# Shaping a nanobody against a DUF1905 protein

The target is a DUF1905 domain-containing protein from Mycobacteriaceae.

Target sequence: MVTYRNPGPISFDAVIEKPDRPGAYVEFPFSSVELFGVRARVPVHVRFDDTVDYTGSLAPYGGRHILGVRKEIQDTLGKSHGDTVHVELSLDTDRAEVAED

Starting nanobody, numbered sequentially along its chain: QLQLVESGGGLVQAGGSMRLSCAASGSVSDDQFGWHRQAPGKQRELVAAIRLTSTLYDDSVKGRFTISRDNTKNTVYLQMNSLKVEDTAVYYCARVDPSNGEKLYWGQGTQVTVSS

Backbone model:
């Protein structure tokens, strides 16, 4: 069982990246271990460019965490790889058990 | 070897200002640093974090506290302005080394007491 710290809402700007794998994503610019207390996946609610809501996860990748940006989201934003997106995210407390200490 | 030493705490009147320092050993260029605080009877909570040019603040301190670092001195600062009695806590510096399995290191803590 994984428990999380809840740092509250986090906002950042990031560039959409699209390597061969795992598809399009943005990097999370902070360490999840310091903010959320885990190295595992972090369930999150996300809002892109103050317009598009998405419920997903920060996933471990290459020693940091990334957030996938599905093609549907890209199409709605009118953005693709190389474009900057504004991200607001928060812990999804329906899926994430918060540590009590 | 991997030491974090906080300083700058003490007693201050509400409305006042104080700057905390966190001297770190080793390279700090890619590491994430954070300030956390723990008030009596409460859980330790994140106050601010910095990595490269990105900064993050808890909502309760936005506009009043500023995290910064000086890589030439291997030191991270927390400038605290417009202090409130609710800011009274032990403040801890934290460091995450991305090259060492994201191991989290803590300082010893420095007491900040805000009197009315």
């Amino acid at each position: 069982m994984v428990t999380y710290r809840n740092p509250g809402p986090i906002s950042f700007d990031a560039v959409i990246e699209k390597p061969d794998r795992p598809g399009a994503y943005v990097e999370f610019p902070f360490s999840s271990v310091e903010l959320f207390g885990v190295r595992a996946r972090v369930p999150v609610h996300v809002r892109f460019d103050d317009t598009v809501d998405y419920t997903g996860s920060l996933a471990p990748y290459g020693g940091r965490h990334i957030l996938g940006v599905r093609k549907e989201i890209q199409d709605t934003l009118g953005k693709s790889h190389g474009d900057t997106v504004h991200v607001e995210l928060s812990l999804d407390t329906d899926r994430a058990e918060v540590a009590e200490d | 070897q991997l030491q974090l030493v906080e300083s700058g705490g003490g007693l201050v009147q509400a409305g006042g200002s104080m700057r905390l320092s966190c001297a770190a050993s080793g390279s700090v260029s890619d590491d994430q640093f954070g300030w956390h605080r723990q008030a009596p009877g409460k859980q330790r909570e994140l106050v601010a974090a910095i990595r490269l040019t990105s900064t993050l603040y808890d909502d309760s301190v936005k506009g009043r506290f500023t995290i910064s670092r000086d890589n030439t001195k291997n030191t991270v600062y927390l400038q605290m302005n417009s202090l409130k009695v609710e800011d009274t806590a032990v403040y801890y510096c934290a460091r995450v080394d991305p090259s060492n399995g994201e191991k989290l290191y803590w300082g010893q803590g420095t007491q900040v007491t805000v009197s009315s």

All structures and binding outcomes here are computed predictions, with no measurements behind them.

## 1. Pro98Phe

The binder's Pro98, in CDR3, has no lasting contact with the target. With Pro98Phe installed, the nanobody is predicted to be a better binder, and this mutant becomes the baseline for further changes.

Phe98 rests against target Phe30, Ser31 and Arg64, so the ring probably helps by covering surface that proline leaves bare. Other contacts shift: binder Arg51 gains a salt bridge to target Glu27, while binder Leu46 leaves target Leu35.

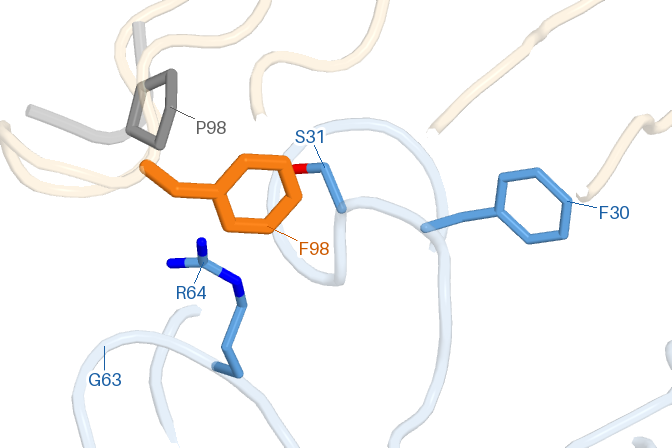
Pro98Phe, with the old side chain in gray, the new one in orange, and target Phe30, Ser31, Gly63 and Arg64 in blue. In every panel, a dashed line is a polar contact in that particular model; the discussion ignores those that don't recur across predictions.

## 2. Leu56Tyr

Leu56, in CDR2, lies against the target's hydrophobic Ile10, Phe30 and Leu35. For this binder, Leu56Tyr greatly helps predicted binding, and it joins the baseline.

Tyr56 keeps those neighbors, reaches target Pro7 and hydrogen-bonds to its backbone. Binder Leu46 also returns to target Leu35. Tyrosine seems to suit this patch because it offers both a broad nonpolar face and a polar tip.

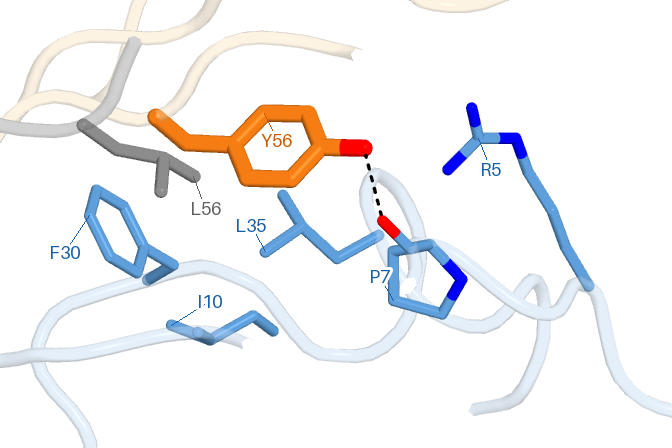
Leu56Tyr with target Arg5, Pro7, Ile10, Phe30 and Leu35.

## 3. Phe98Tyr

In the current baseline, binder Phe98 touches target Ser31 and Arg64. Phe98Tyr within CDR3 is predicted to disfavor binding, so phenylalanine stays.

Tyr98 hydrogen-bonds to the backbone of target Ser31 but loses Arg64, and binder Glu102 stops packing against Ser31. In this setting, the new bond apparently fails to repay the lost packing.

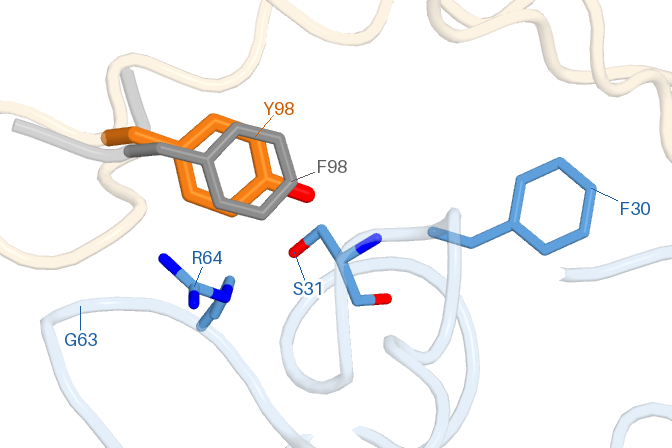
Phe98Tyr with target Phe30, Ser31, Gly63 and Arg64.

## 4. Asp30Ser + Gly101Arg

Asp30, in CDR1, forms a salt bridge with target Arg64, while Gly101, in CDR3, grazes target Val33 and Arg39. With Asp30Ser + Gly101Arg installed, the nanobody is expected to bind about as well, and the baseline stands.

Ser30 gives up the salt bridge. Arg101 lies against target Arg39, adding contact but bringing positive charges together. The effects may cancel, or each may be small.

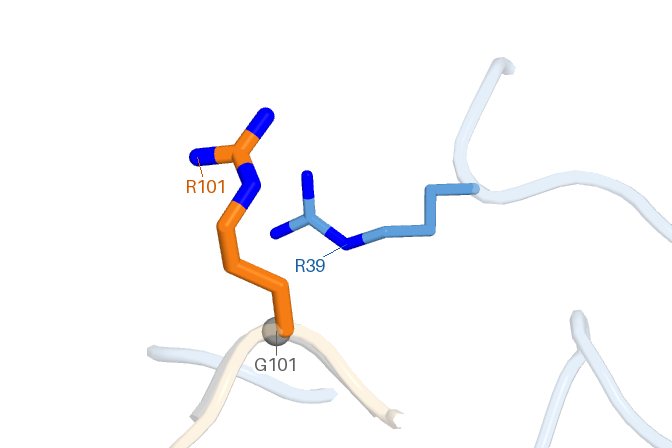
Gly101Arg beside target Arg39.

## 5. Phe33Trp

Phe33, in CDR1, only brushes target Glu34. For this binder, Phe33Trp is computed to be roughly binding-neutral and is not kept.

Tryptophan makes the same marginal contact. A larger ring probably offers little at a position that hardly engages the target.

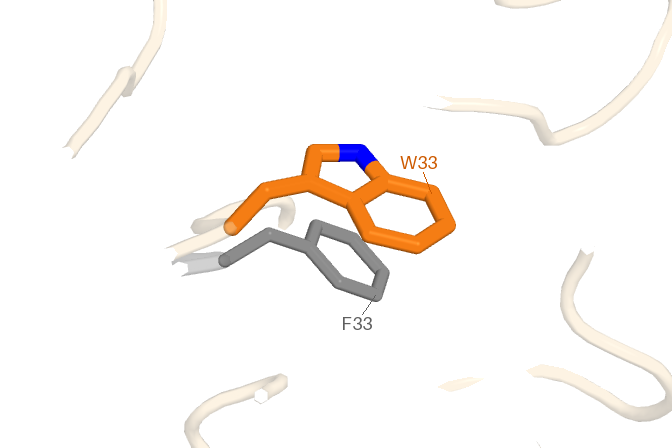
Phe33Trp, with no target residue near enough to draw.

## 6. Phe33Lys + Phe98Ser

Binder Phe33 skims target Glu34, and binder Phe98 meets target Ser31 and Arg64. Phe33Lys + Phe98Ser strongly disfavors predicted binding, and both phenylalanines remain.

Neither new residue holds a steady contact. Binder Asp30 also loses its salt bridge to target Arg64, and binder Glu102 its bond to the backbone of target Ser32. Mutant 1 makes the missing ring at 98 a plausible cause, but lysine at 33 could also disturb the nanobody, and the two changes cannot be separated here.

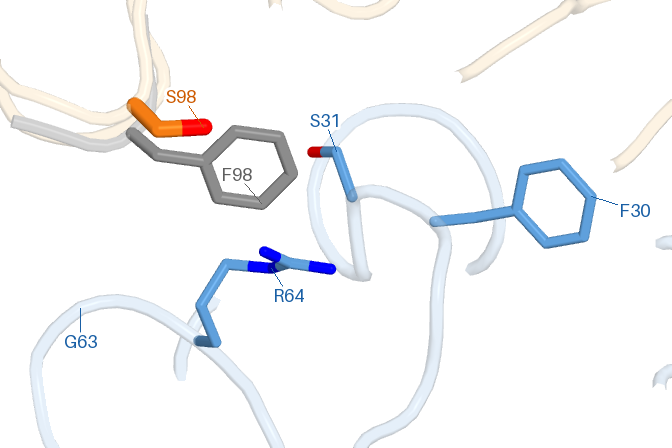
Phe98Ser with target Phe30, Ser31, Gly63 and Arg64.

## 7. Gln32Trp

Gln32, in CDR1, touches target Phe30 and Ser31 and hydrogen-bonds to the target's Ser31 backbone and Glu34. With Gln32Trp installed, the nanobody is predicted to be a far poorer binder, and the change is dropped.

The mutant cannot be placed reliably on the target, so no contacts explain the result. Tryptophan may simply be too bulky for this spot.

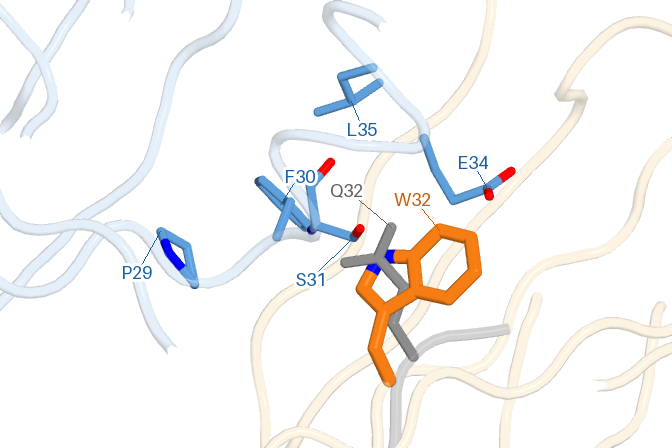
Gln32Trp with target Pro29, Phe30, Ser31, Glu34 and Leu35.

## 8. Gly101Tyr

Binder Gly101 makes only glancing contact with target Val33 and Arg39. For this binder, Gly101Tyr leaves predicted binding about the same, so glycine stays.

Tyr101 leans on target Arg39, as arginine does in mutant 4. Packing against this long, flexible side chain seems to be worth little.

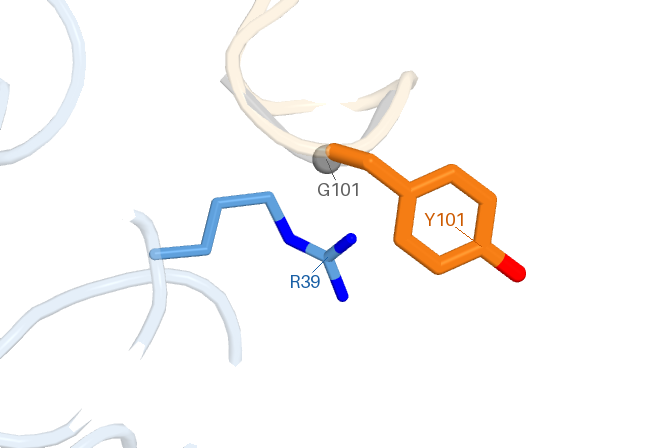
Gly101Tyr beside target Arg39.

## 9. Val96Lys

Binder Val96 sits against target Ser31 and Glu34. Val96Lys within CDR3 is predicted to disfavor binding strongly and is discarded.

Lys96 keeps Ser31 but loses Glu34, forming no salt bridge despite the opposite charges. Binder Gln32 and Glu102 also lose contacts with target Ser31. A long, charged side chain probably disrupts a closely fitted region where compact valine sits comfortably.

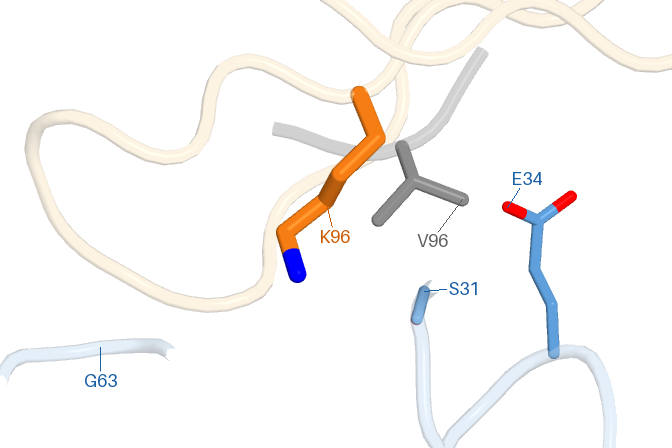
Val96Lys with target Ser31, Glu34 and Gly63.

## 10. Gln32Ser + Ser54Asn

Binder Gln32 engages target Phe30, Ser31 and Glu34, while Ser54, in CDR2, touches target Pro29 and Phe30. With Gln32Ser + Ser54Asn installed, the nanobody is expected to be a better binder, and both changes enter the baseline.

The binder's Ser32 loses glutamine's hydrogen bonds and scarcely reaches the target. Asn54 keeps serine's partners, adds target Phe12 and hydrogen-bonds to the backbone of target Asp13. Binder Ala49 also meets target Phe30. The contacts suggest a benefit from asparagine's longer reach, but neither change is tested alone.

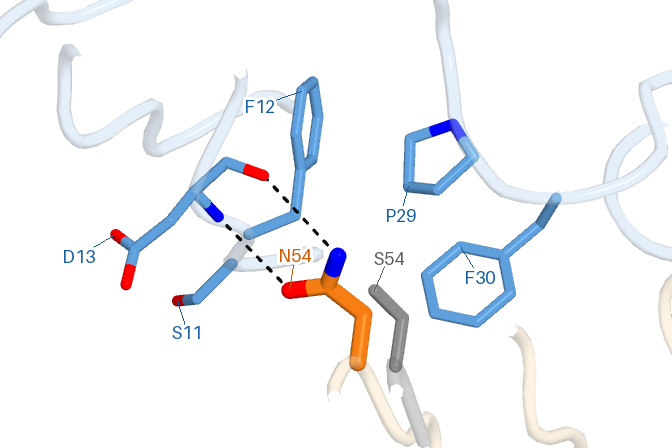
Ser54Asn with target Ser11, Phe12, Asp13, Pro29 and Phe30.

## 11. Glu102Thr

Glu102, in CDR3, now hydrogen-bonds to target Ser31 and His65 and to the target backbone at Ser32 and Val33. It also packs against target Ser31, Val33 and Arg64. For this binder, Glu102Thr severely hinders predicted binding, so glutamate stays.

Thr102 is left touching target Val33, with a bond from its own backbone to target Arg39. The short, branched side chain probably cannot span the polar network, and nothing in this mutant appears to make up for it.

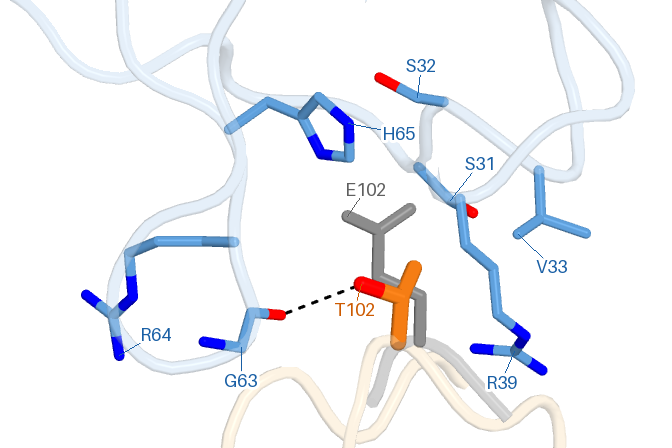
Glu102Thr with target Ser31, Ser32, Val33, Arg39, Arg64 and His65.

## 12. Arg51Ala + Thr55Ala

Binder Arg51 rests on target Pro29 and hydrogen-bonds to its backbone, but lies near the like-charged target Arg64. Binder Thr55 grazes target Ser11 and Phe30. Arg51Ala + Thr55Ala within CDR2 has a roughly neutral influence on predicted binding, and the baseline is unchanged.

Ala51 touches target Pro29 and Phe30, Ala55 remains marginal, and binder Gly101 loses its backbone bond to target Arg39. Relief of charge repulsion may offset the lost hydrogen bonds.

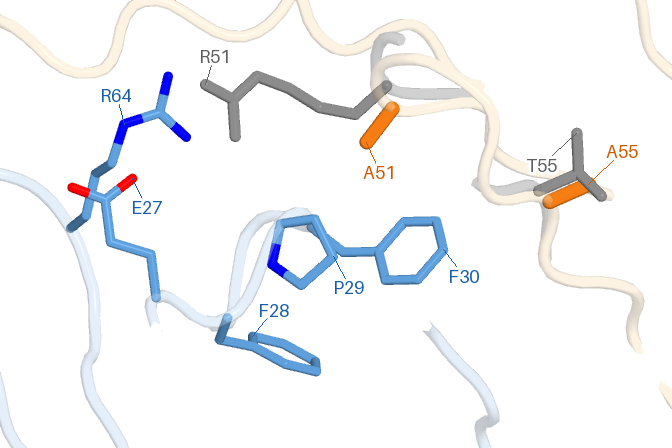
Arg51Ala + Thr55Ala with target Glu27, Phe28, Pro29, Phe30 and Arg64.

## 13. Phe98Tyr

This change recurs on a baseline that now carries Gln32Ser + Ser54Asn, where binder Phe98 touches target Phe30, Ser31 and Arg64. With Phe98Tyr installed, the nanobody is predicted to be a roughly equivalent binder, and phenylalanine is retained.

Tyr98 again bonds to the backbone of target Ser31, this time keeping Arg64 while losing Phe30. Holding Arg64 may explain the difference from mutant 3: the effect of a change depends on its surroundings.

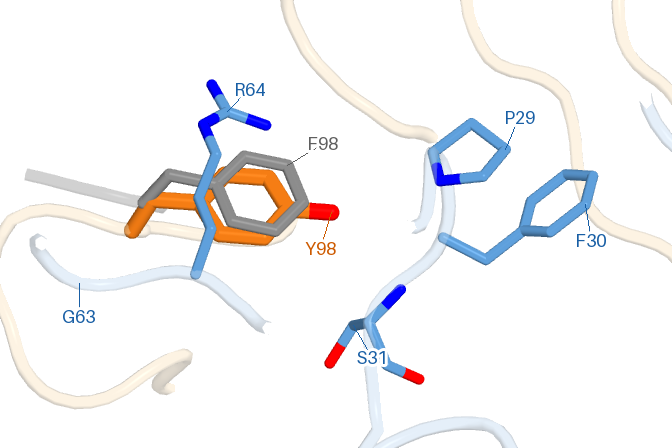
Phe98Tyr with target Pro29, Phe30, Ser31, Gly63 and Arg64.

## 14. Arg51Phe

Binder Arg51 touches target Pro29 and bonds to its backbone, close to target Arg64. For this binder, Arg51Phe is computed to hinder binding greatly and is not adopted.

Phe51 still touches Pro29 but has no hydrogen bond. Alanine also lacks that bond and is tolerated in mutant 12, so the likelier problem is fitting a wide, rigid ring here.

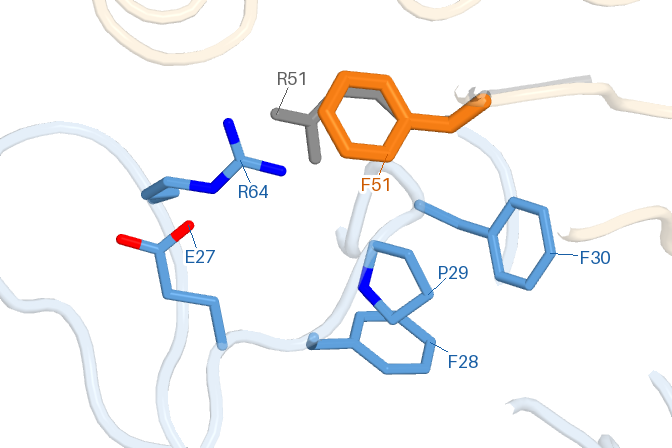
Arg51Phe with target Glu27, Phe28, Pro29, Phe30 and Arg64.

## 15. Asn54Lys + Lys103Trp

Binder Asn54 contacts target Phe12, Pro29, Phe30 and the Asp13 backbone, while Lys103, in CDR3, just reaches target Arg39. Asn54Lys + Lys103Trp strongly disfavors predicted binding, and neither change is kept.

Lys54 loses Phe12 and the Asp13 bond, while Trp103 settles against Arg39. Packing also lapses between binder Arg51 and target Pro29, binder Ala49 and target Phe30, and binder Tyr56 and target Ile10. A loosened CDR2 is a plausible cause, though either change may contribute.

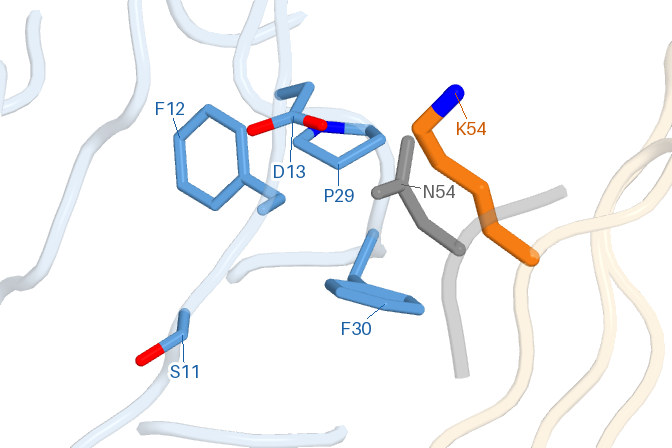
Asn54Lys with target Ser11, Phe12, Asp13, Pro29 and Phe30.

## 16. Glu102Leu + Leu104Arg

Binder Glu102 bonds to target Ser31, Ser32, Val33 and His65, and its CDR3 neighbor Leu104 touches target Glu34. With Glu102Leu + Leu104Arg installed, the nanobody is expected to bind about equally well, and the baseline stands.

Leu102 makes only faint contacts, but Arg104 adds a salt bridge to Glu34. Binder Phe98 also gains target Pro29 and bonds through its backbone to target Arg64. These gains may compensate for the lost network, which would explain the contrast with mutant 11, although Leu104Arg is never tested alone.

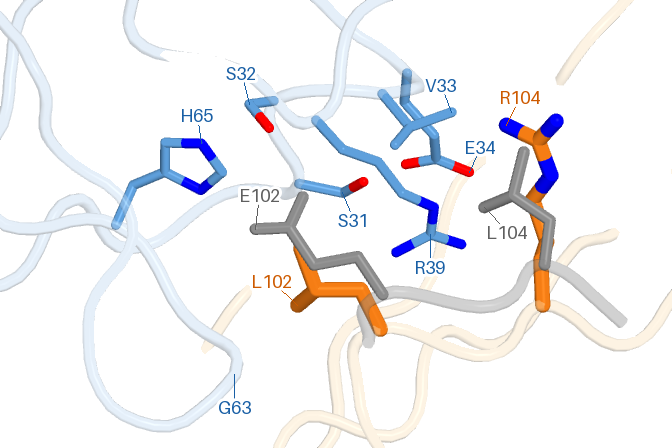
Glu102Leu + Leu104Arg with target Ser31, Ser32, Val33, Glu34, Arg39 and His65.

## What this target wants from a binder

The best design overall is mutant 10, which carries Gln32Ser + Ser54Asn + Leu56Tyr + Pro98Phe. It is predicted to bind far better than the starting nanobody, and its interface is modelled with confidence.

Final sequence: QLQLVESGGGLVQAGGSMRLSCAASGSVSDDSFGWHRQAPGKQRELVAAIRLTNTYYDDSVKGRFTISRDNTKNTVYLQMNSLKVEDTAVYYCARVDFSNGEKLYWGQGTQVTVSS

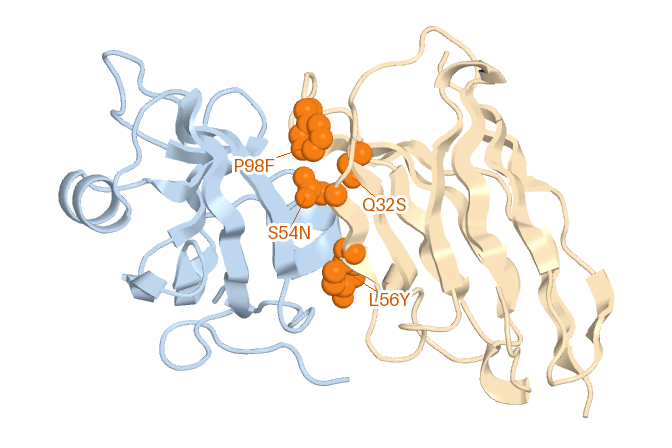
The whole final complex, with the target in pale blue, the binder in pale orange and the side chains that differ from the start as orange spheres.

The predictions favor a binder that surrounds target Phe30. The clearest gains come from aromatic rings: tyrosine at binder position 56, covering the hydrophobic patch and bonding to the target's Pro7 backbone, and phenylalanine at 98, against target Phe30, Ser31 and Arg64. Asparagine at 54, reaching the target's Asp13 backbone, is favored in combination with serine at 32.

They also favor keeping compact valine at binder position 96 and glutamate at 102, whose hydrogen bonds appear costly to lose without compensation. In the final model, binder His36, Leu46 and Leu104 gather around target Glu34, and binder Asp58 forms a salt bridge with target Arg5.

On the binder, the predictions argue against tryptophan at 32, phenylalanine at 51, lysine at 96 and threonine at 102, as well as the pairs Phe33Lys + Phe98Ser and Asn54Lys + Lys103Trp. Tyrosine at 98 is neutral at best, and extra bulk at 33 or 101 brings no predicted gain.